# Gripping a Greasy Patch with Polar Edges: A STAS Domain and Its Binder

How does a small helical protein hold a surface that is greasy in the middle and polar around the rim? The target is a STAS domain-containing protein from Roseobacteraceae. A binder needs nonpolar side chains for the patch, and partners for the charges and hydrogen-bonding groups around it. Structures and outcomes alike are computed predictions, judged at the interface, not measurements; whether any design really binds is unknown.

Target sequence: MSARYALPERLDLPAAAPIADALKDLVGDDLELDASGVRQVGTPGLQVLLSARRSWGEAGRRLTLCDPSEALVEQLSILGLAPEALTTSPSEE

Starting binder, 89 residues: MSKKEKKKEKEKKFLKKMKKAVREHASYLGEGKEYREKIGMSKEEAKEIIEEFIEYAEELLETAKGNPEKVELAKKMIKLYKKELKKLQ

Computed backbone of the complex, before any changes:
């Protein structure tokens, strides 16, 4: 059974620390990130998620990005990334 | 305006956005200790993320073969991320 965390509407600098703190408590179990409500993305928020992806990968746990909003997908594509950049793939696809 | 010209202009605008976003992203990853602590990122994590982006950019460079604007963007990404990685060495 995997945990679930709903990403806030704004992924910006003020949100980054609270998200990072919440994710630290969740590492160790598979996690589903609900990204359906994300409407505004800043670089600090993306970097928190990239750091989380690394943490889950090192723990050997699944991190999945669920229902990514258009705002999040667009911001990722602007960096040359697909949504897979925010997921781990321990069994490859 | 033709469909071809309209598509080319949209791609040009997108590539400009990518270049700007890559600069900002790379700069933040090389930022000092206070920033990294605020977002819960270690110096080692910043290095590893930069290295992953270099790998992504190298893959983009290979798959962008035949598109000079994408090739140039991929080369700039590699250059920018390597510059920031050196700051963390």
């Amino acid at each position: 059974m995997s945990a679930r965390y709903a990403l806030p509407e704004r992924l910006d600098l003020p949100a980054a620390a609270p998200i990072a703190d919440a994710l630290k408590d969740l590492v160790g179990d598979d996690l589903e990130l609900d990204a359906s409500g994300v409407r505004q993305v800043g670089t600090p928020g993306l970097q928190v998620l990239l750091s989380a992806r690394r943490s889950w990968g090192e723990a050997g746990r699944r991190l999945t990005l669920c229902d990514p909003s258009e705002a999040l997908v667009e911001q990722l594509s602007i960096l040359g990334l697909a949504p897979e950049a925010l997921t781990t793939s321990p069994s490859e696809e | 305006m033709s469909k071809k010209e309209k598509k080319k202009e949209k791609e040009k605008k997108f590539l400009k956005k990518m270049k700007k976003a890559v600069r900002e992203h790379a700069s933040y990853l090389g930022e000092g200790k206070e920033y990294r602590e605020k977002i819960g990122m270690s110096k080692e994590e910043a290095k590893e993320i930069i290295e992953e982006f270099i790998e992504y950019a190298e893959e983009l460079l290979e798959t962008a073969k035949g598109n000079p604007e994408k090739v140039e963007l991929a080369k700039k990404m590699i250059k920018l991320y390597k510059k920031e990685l050196k700051k963390l060495q």

On the target, A16, A17, A20, V48, L50, I78, L79 and L81 supply nonpolar surface. T43, Q47 and S51 offer hydrogen bonds, E74 is negative and R54 positive. The binder's helix 1 runs past many of these residues, with helices 2 and 3 covering the rest. Each design below changes the running best, which starts as the sequence above.

## K7R

K7 lies near the start of the binder's helix 1, with no steady target contact. What happens if one positive side chain replaces another here?

The design is a better predicted binder and becomes the running best. R7 has no steady contact either. The gains are elsewhere: binder H25 hydrogen-bonds to target Q47, and Y56 packs on L79 and hydrogen-bonds to its backbone. The contacts at position 7 don't explain the result.

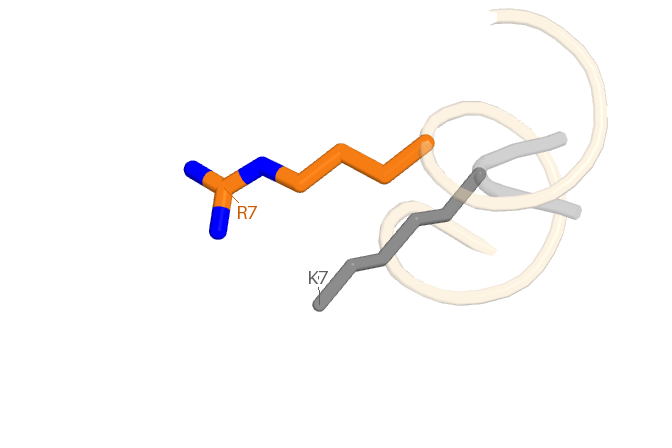
Close-up of K7R, with the old side chain gray, the new one orange and the old binder laid onto the new pose; no target residue (blue) is close enough to be drawn. Each close-up shows one of several predicted models, with close polar atoms joined by dashes; only those that persist from model to model count as bonds in the text.

## E24G + I49L

In helix 1, E24 just grazes target L13; in helix 3, I49 packs on Q47. Can the binder give up the first side chain and reshape the second?

This is a poorer predicted binder, so the running best stays. G24 touches nothing steadily, while L49 packs on L50 instead of Q47. Glycine has no side chain to offer and tends to loosen helices, which may contribute, but the pair can't be separated.

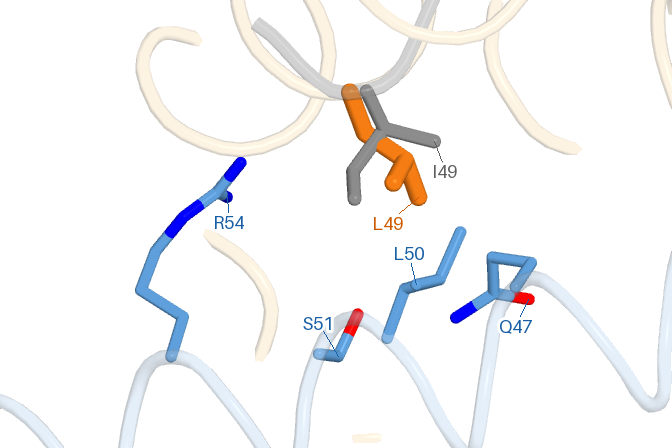
Close-up of I49L, with target residues Q47, L50, S51 and R54.

## V22K + Y56F

V22, in helix 1, makes slight contact with target T43. Y56, in helix 3, packs on L79 and L81 and hydrogen-bonds to the backbone of L79. Does the interface tolerate a charge at 22 and the loss of a hydroxyl at 56?

The prediction falls a long way: a far poorer predicted binder, not carried forward. No trustworthy arrangement emerges, so there are no new contacts to read. Phenylalanine can't make tyrosine's side-chain hydrogen bond, a possible factor, but K22 may be equally to blame.

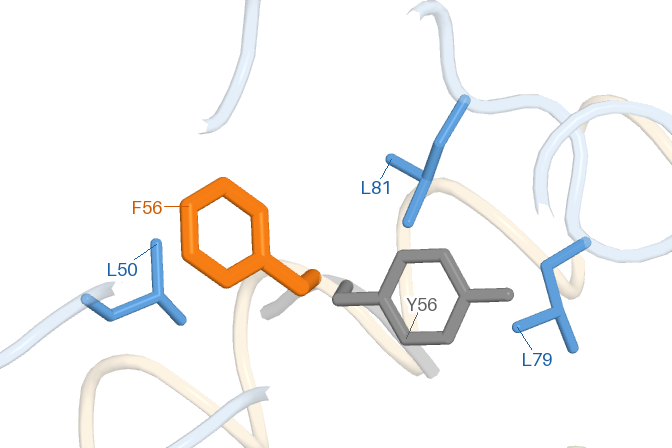
Close-up of Y56F, the variant laid onto the earlier design's pose, with target residues L50, L79 and L81.

## I39F

I39, in helix 2, packs on target A17 and A20. Would a larger, aromatic side chain do more on this alanine-lined surface?

It is about as good a predicted binder as before, and the running best is kept. F39 does reach further, packing on A16, A17, A20 and V48, and binder Y35 now packs on Q47. The ring's size probably explains the wider contact, yet here more contact brings no clear gain.

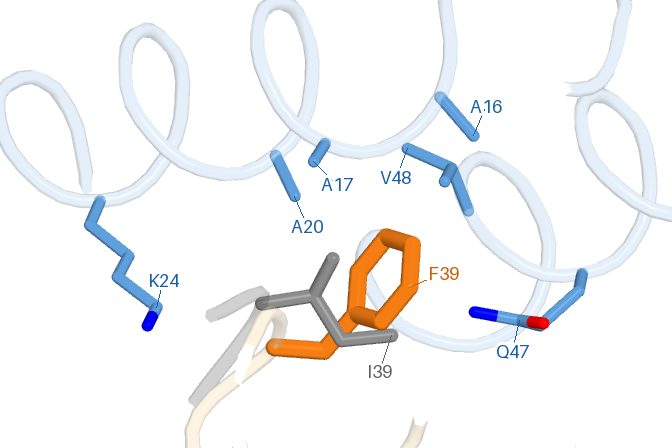
Close-up of I39F, with target residues A16, A17, A20, K24, Q47 and V48.

## V22R

V22 returns, still only brushing T43. With nothing else altered, what does a long, positive side chain do here?

It makes a far poorer predicted binder, and the change is dropped. Again the prediction settles on no reliable pose. Arginine is much bigger than valine and charged, so it may not suit this spot, though without a pose the contacts can't show why.

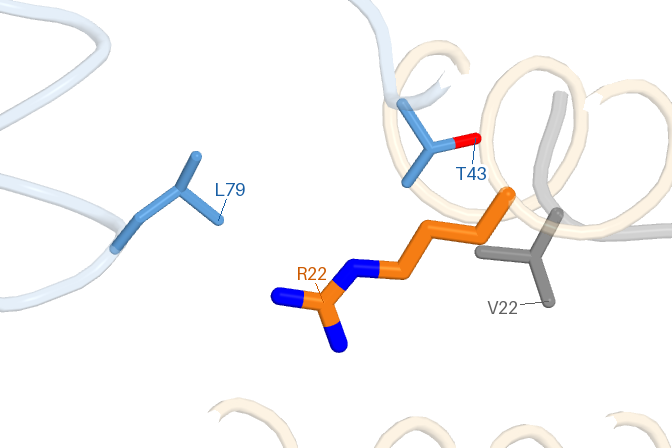
Close-up of V22R, the variant laid onto the earlier design's pose, with target residues T43 and L79.

## Y56E + L73M

Y56 still packs on L79 and L81 and bonds to the backbone of L79. L73, in helix 4, lightly touches L79. What if the first becomes acidic and the second a different nonpolar residue?

The running best stands, because this design is a far poorer predicted binder with no dependable pose. Glutamate puts a negative charge where a ring had met two leucines, a plausible cost, but L73M came with it and the blame can't be assigned.

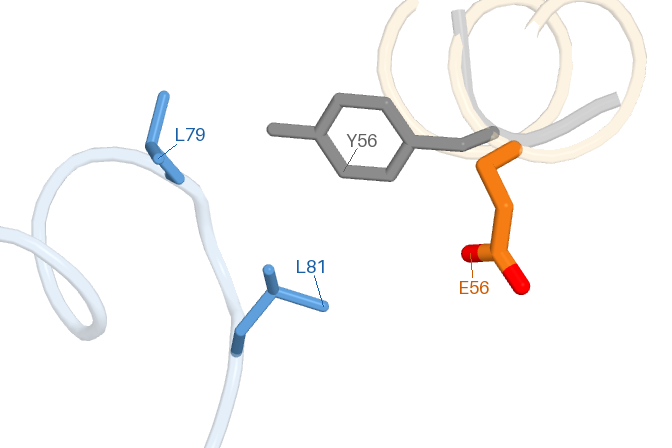
Close-up of Y56E, the variant laid onto the earlier design's pose, with target residues L79 and L81.

## K10R + K17Y

Both lysines are in helix 1. K10 packs on target E74 and forms a salt bridge with it; K17 scarcely meets Q40. Is there anything to gain from arginine at 10 and tyrosine at 17?

There is: a better predicted binder, and the new running best. R10 keeps the salt bridge, and Y17 packs on Q40 and G42, while Y56 stops packing on L79. Tyrosine's ring may use this surface better than lysine did, though the two changes share the credit.

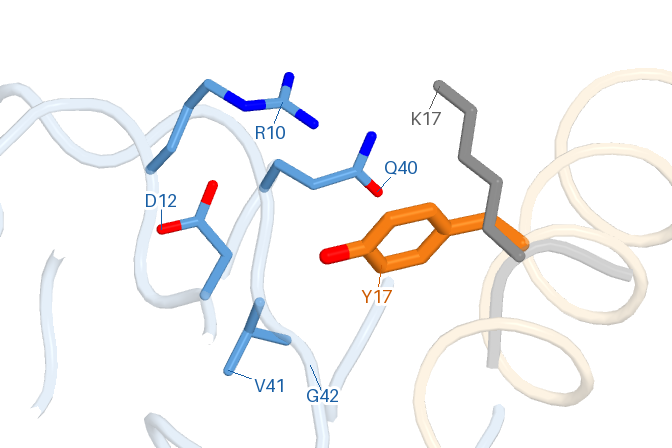
Close-up of K17Y, with target residues R10, D12, Q40, V41 and G42.

## A21E

A21, in helix 1, hydrogen-bonds to target T43 through its own backbone. Can a longer, acidic side chain sit here?

It can, without clear gain or loss: the design is a predicted binder of about equal quality, and the running best remains. E21 packs on G42 and P44, and its side chain bonds to the backbone of T43. Y56 regains L79 and Y81 bonds to T43, but Y17 loses G42. The gains and losses may roughly cancel.

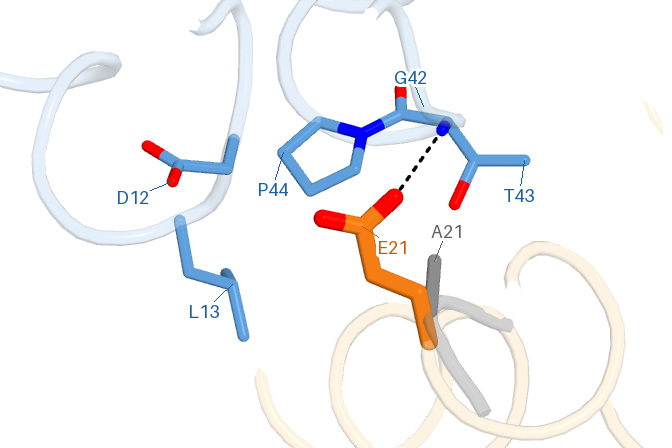
Close-up of A21E, with target residues D12, L13, G42, T43 and P44.

## A21I

The same alanine, with the same backbone bond to T43, now meets a nonpolar replacement. Does isoleucine fare differently from glutamate?

Hardly: the predicted binder is again about the same, and the change is not kept. I21 packs on P44. Y56 regains L79 and Y81 bonds to T43, while Y17 and M18 both lose G42. Since an acidic and a greasy side chain end up level, this position seems undemanding.

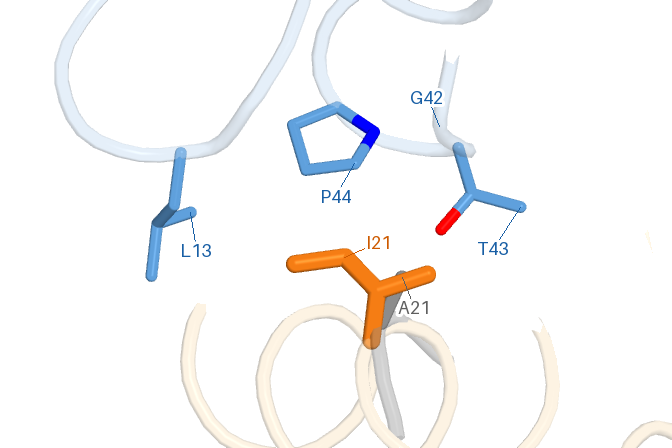
Close-up of A21I, with target residues L13, G42, T43 and P44.

## E48G + Y56W

E48, in helix 3, forms a salt bridge with target R54; Y56 bonds to the backbone of L79. What if the charge goes and the ring grows?

The result is neither a better nor a poorer predicted binder, so the running best holds. The backbone of G48 now hydrogen-bonds to R54. W56 keeps the bond to L79's backbone and packs on L46, L79 and L81. Tryptophan's larger nonpolar surface may offset the lost charge pair.

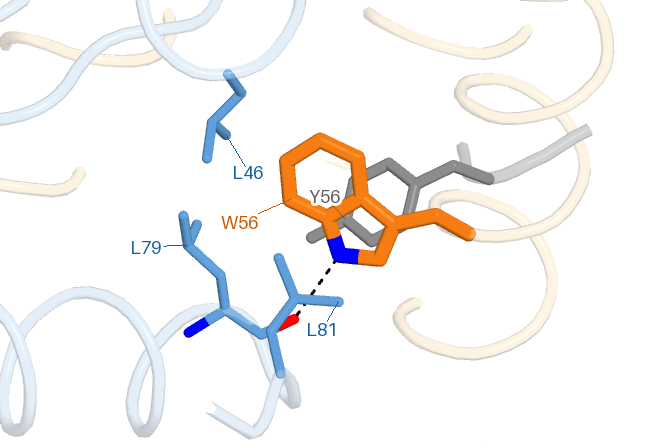
Close-up of Y56W, with target residues L46, L79 and L81.

## Y17Q

Y17 packs on target Q40 and G42. Is the ring needed, or will a smaller polar side chain do?

Without the ring, the design is a poorer predicted binder, and Y17 stays. Q17 only skims Q40, though I39 picks up a contact with A16. With a single change made, the likely reason is the lost aromatic surface.

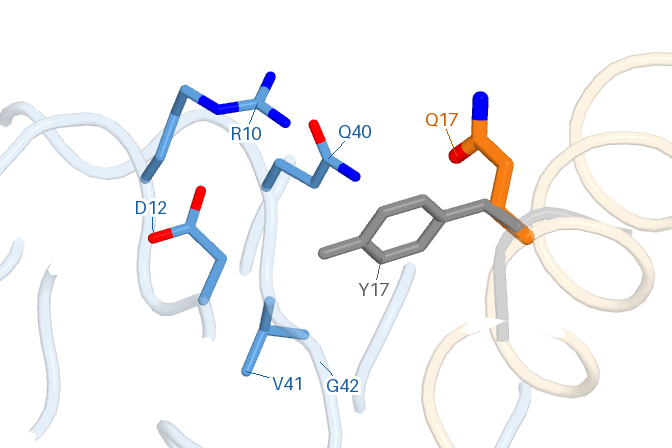
Close-up of Y17Q, with target residues R10, D12, Q40, V41 and G42.

## F14N

F14, in helix 1, packs on target V41, Q75, I78 and L79. How would asparagine manage among these neighbors?

Less well: this is a poorer predicted binder, and it is set aside. N14 packs only on Q75. E11 loses I78, and Y17 and M18 lose G42; new contacts from A21, Y56 and M77 don't make up for it. A small polar side chain is probably a weak match for a mostly nonpolar pocket.

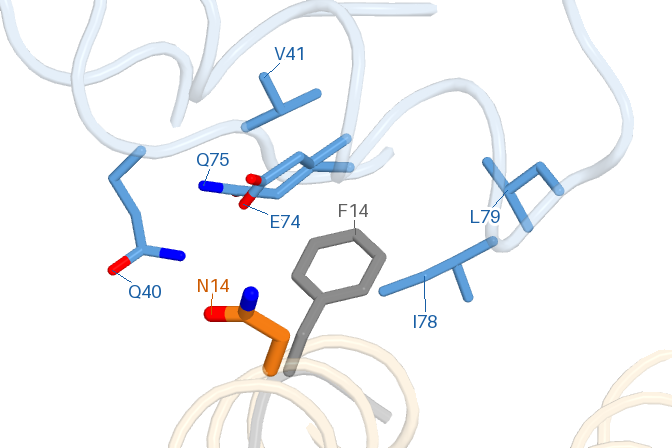
Close-up of F14N, with target residues Q40, V41, E74, Q75, I78 and L79.

## H25F + Y35F

H25, in helix 1, hydrogen-bonds to target T43 and Q47 and packs on both and on P44. Y35, in helix 2, packs on L13. Can two plain phenyl rings take over?

The outcome is a far poorer predicted binder, and the running best is unchanged. No pose is firm enough to interpret. Phenylalanine can't replace histidine's side-chain hydrogen bonds, which may matter, but Y35F changed too.

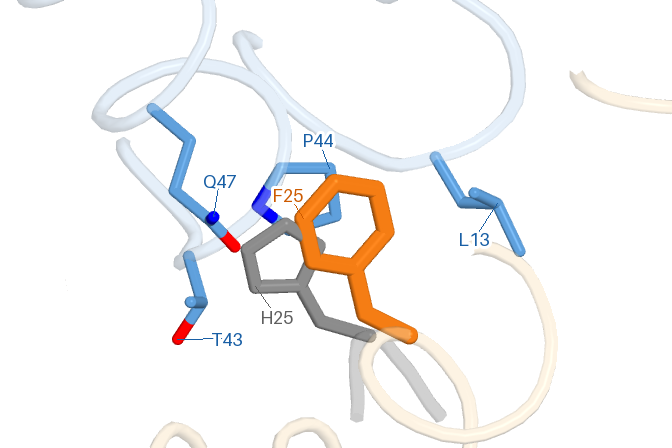
Close-up of H25F, with target residues L13, T43, P44 and Q47.

## I49H + E52R

In helix 3, I49 packs on target Q47 and E52 forms a salt bridge with R54. What follows from a polar ring at 49 and a reversed charge at 52?

Little changes overall: the design is on a par with the running best as a predicted binder, and is not adopted. H49 packs on Q47 and S51 and bonds to S51. R52, positive like R54, can't pair with it and packs on L50. Y56 gains L79, but M18 loses G42 and H25 its bond to Q47.

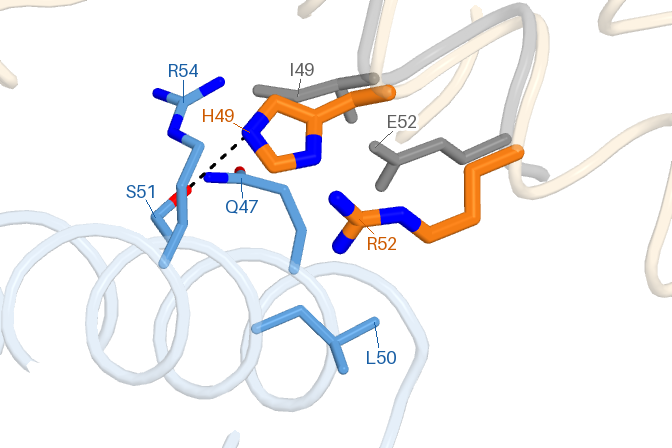
Close-up of I49H and E52R, with target residues Q47, L50, S51 and R54.

## M18T + H25Q

M18, in helix 1, packs on target G42 and L79. H25 still bonds to T43 and Q47 and packs on them and P44. Will a shorter residue at 18 and an uncharged amide at 25 serve?

The design is a far poorer predicted binder, again without a credible pose, and neither change is kept. Threonine offers less nonpolar surface than methionine, and glutamine lacks histidine's ring. Either could contribute; the pair can't tell us which.

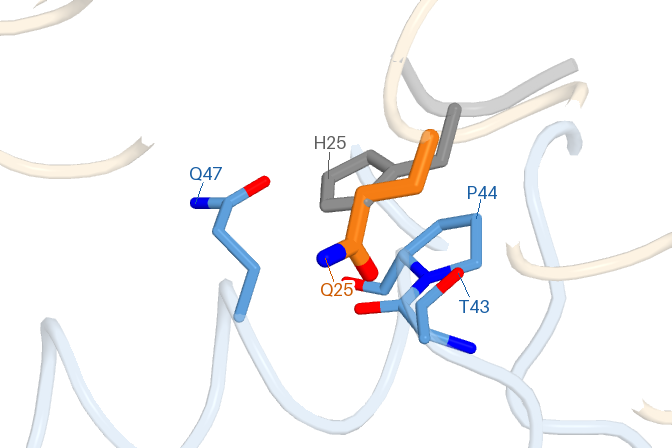
Close-up of H25Q, the variant laid onto the earlier design's pose, with target residues T43, P44 and Q47.

## I39F + Y56R

I39 packs on target A17, and Y56 bonds to the backbone of L79. I39F comes back, now joined by arginine at 56. Does the company matter?

This design is a far better predicted binder and becomes the running best. F39 packs on A16, A17, A20 and V48. R56 keeps the bond to L79's backbone and packs on L79 and L81. Y35 gains Q47, E45 gains R54 and I49 gains S51, while F14 and M18 lose L79 and A21 its backbone bond to T43. I39F alone had made little difference, so R56 or the pairing may matter, but that test used an earlier running best.

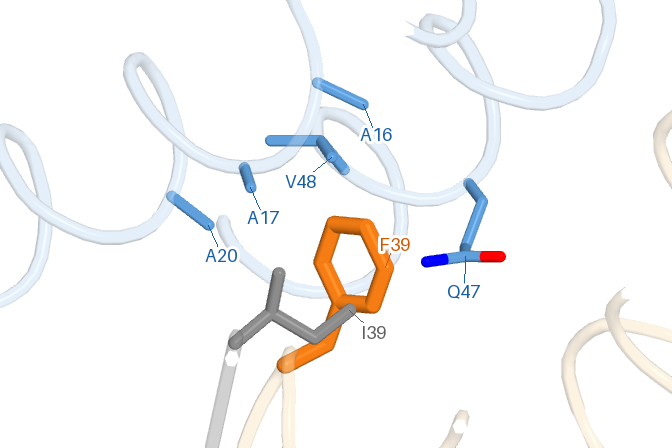
Close-up of I39F, with target residues A16, A17, A20, Q47 and V48.

## Y17R + Y35W

Y17 packs on target Q40 and G42; Y35 packs on Q47 and hydrogen-bonds to it. Can arginine and tryptophan replace the two tyrosines?

They give a far poorer predicted binder, so both tyrosines stay. R17 packs on Q40 and bonds to the backbone of V41, but W35 turns up on L13, without the Q47 bond. E45 loses S51 and R54, and I49 loses S51, outweighing new packing on L79 by F14, M18 and L60. Losing the Q47 contacts may hurt, though the two changes can't be separated.

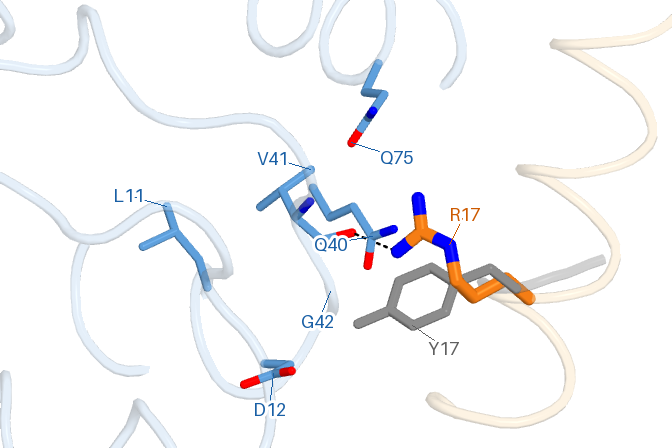
Close-up of Y17R, with target residues L11, D12, Q40, V41, G42 and Q75.

## The best design

The overall best is the starting binder with K7R + K10R + K17Y + I39F + Y56R, a far better predicted binder than the start.

Final binder: MSKKEKRKEREKKFLKYMKKAVREHASYLGEGKEYREKFGMSKEEAKEIIEEFIERAEELLETAKGNPEKVELAKKMIKLYKKELKKLQ

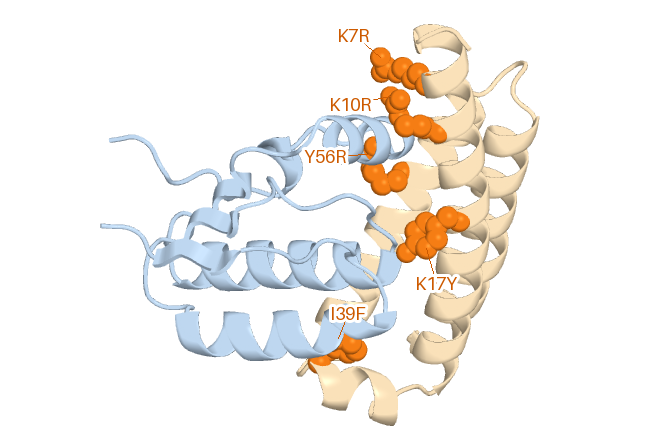
The whole final complex, with the target pale blue, the binder pale orange and the side chains that differ from the start shown as orange spheres.

## What does this target want from a binder?

The predictions favor nonpolar and aromatic side chains over the patch. F14 suits V41 and I78, and asparagine there is poorer. Y17 suits Q40 and G42, and glutamine there is poorer. F39 covers the alanines and V48, though its value is clear only alongside R56.

They also favor polar partners at the rim. In the final model R7 and R10 both pair with E74, and E48 pairs with R54, although losing that last pair cost nothing when W56 came with it. H25 and Y35 bond to Q47, and designs that replaced them did far worse, always with a second change present.

Position 56 seems to want a side chain that can both pack on L79 and L81 and bond to L79's backbone. Tyrosine, tryptophan and arginine do so; phenylalanine and glutamate appeared only in far poorer designs, each with another change.

What should be avoided? Most clearly, arginine at 22, which is far poorer on its own; lysine there also fared badly, in company. Position 21 is forgiving. And a longer list of contacts is no guarantee of a better predicted binder.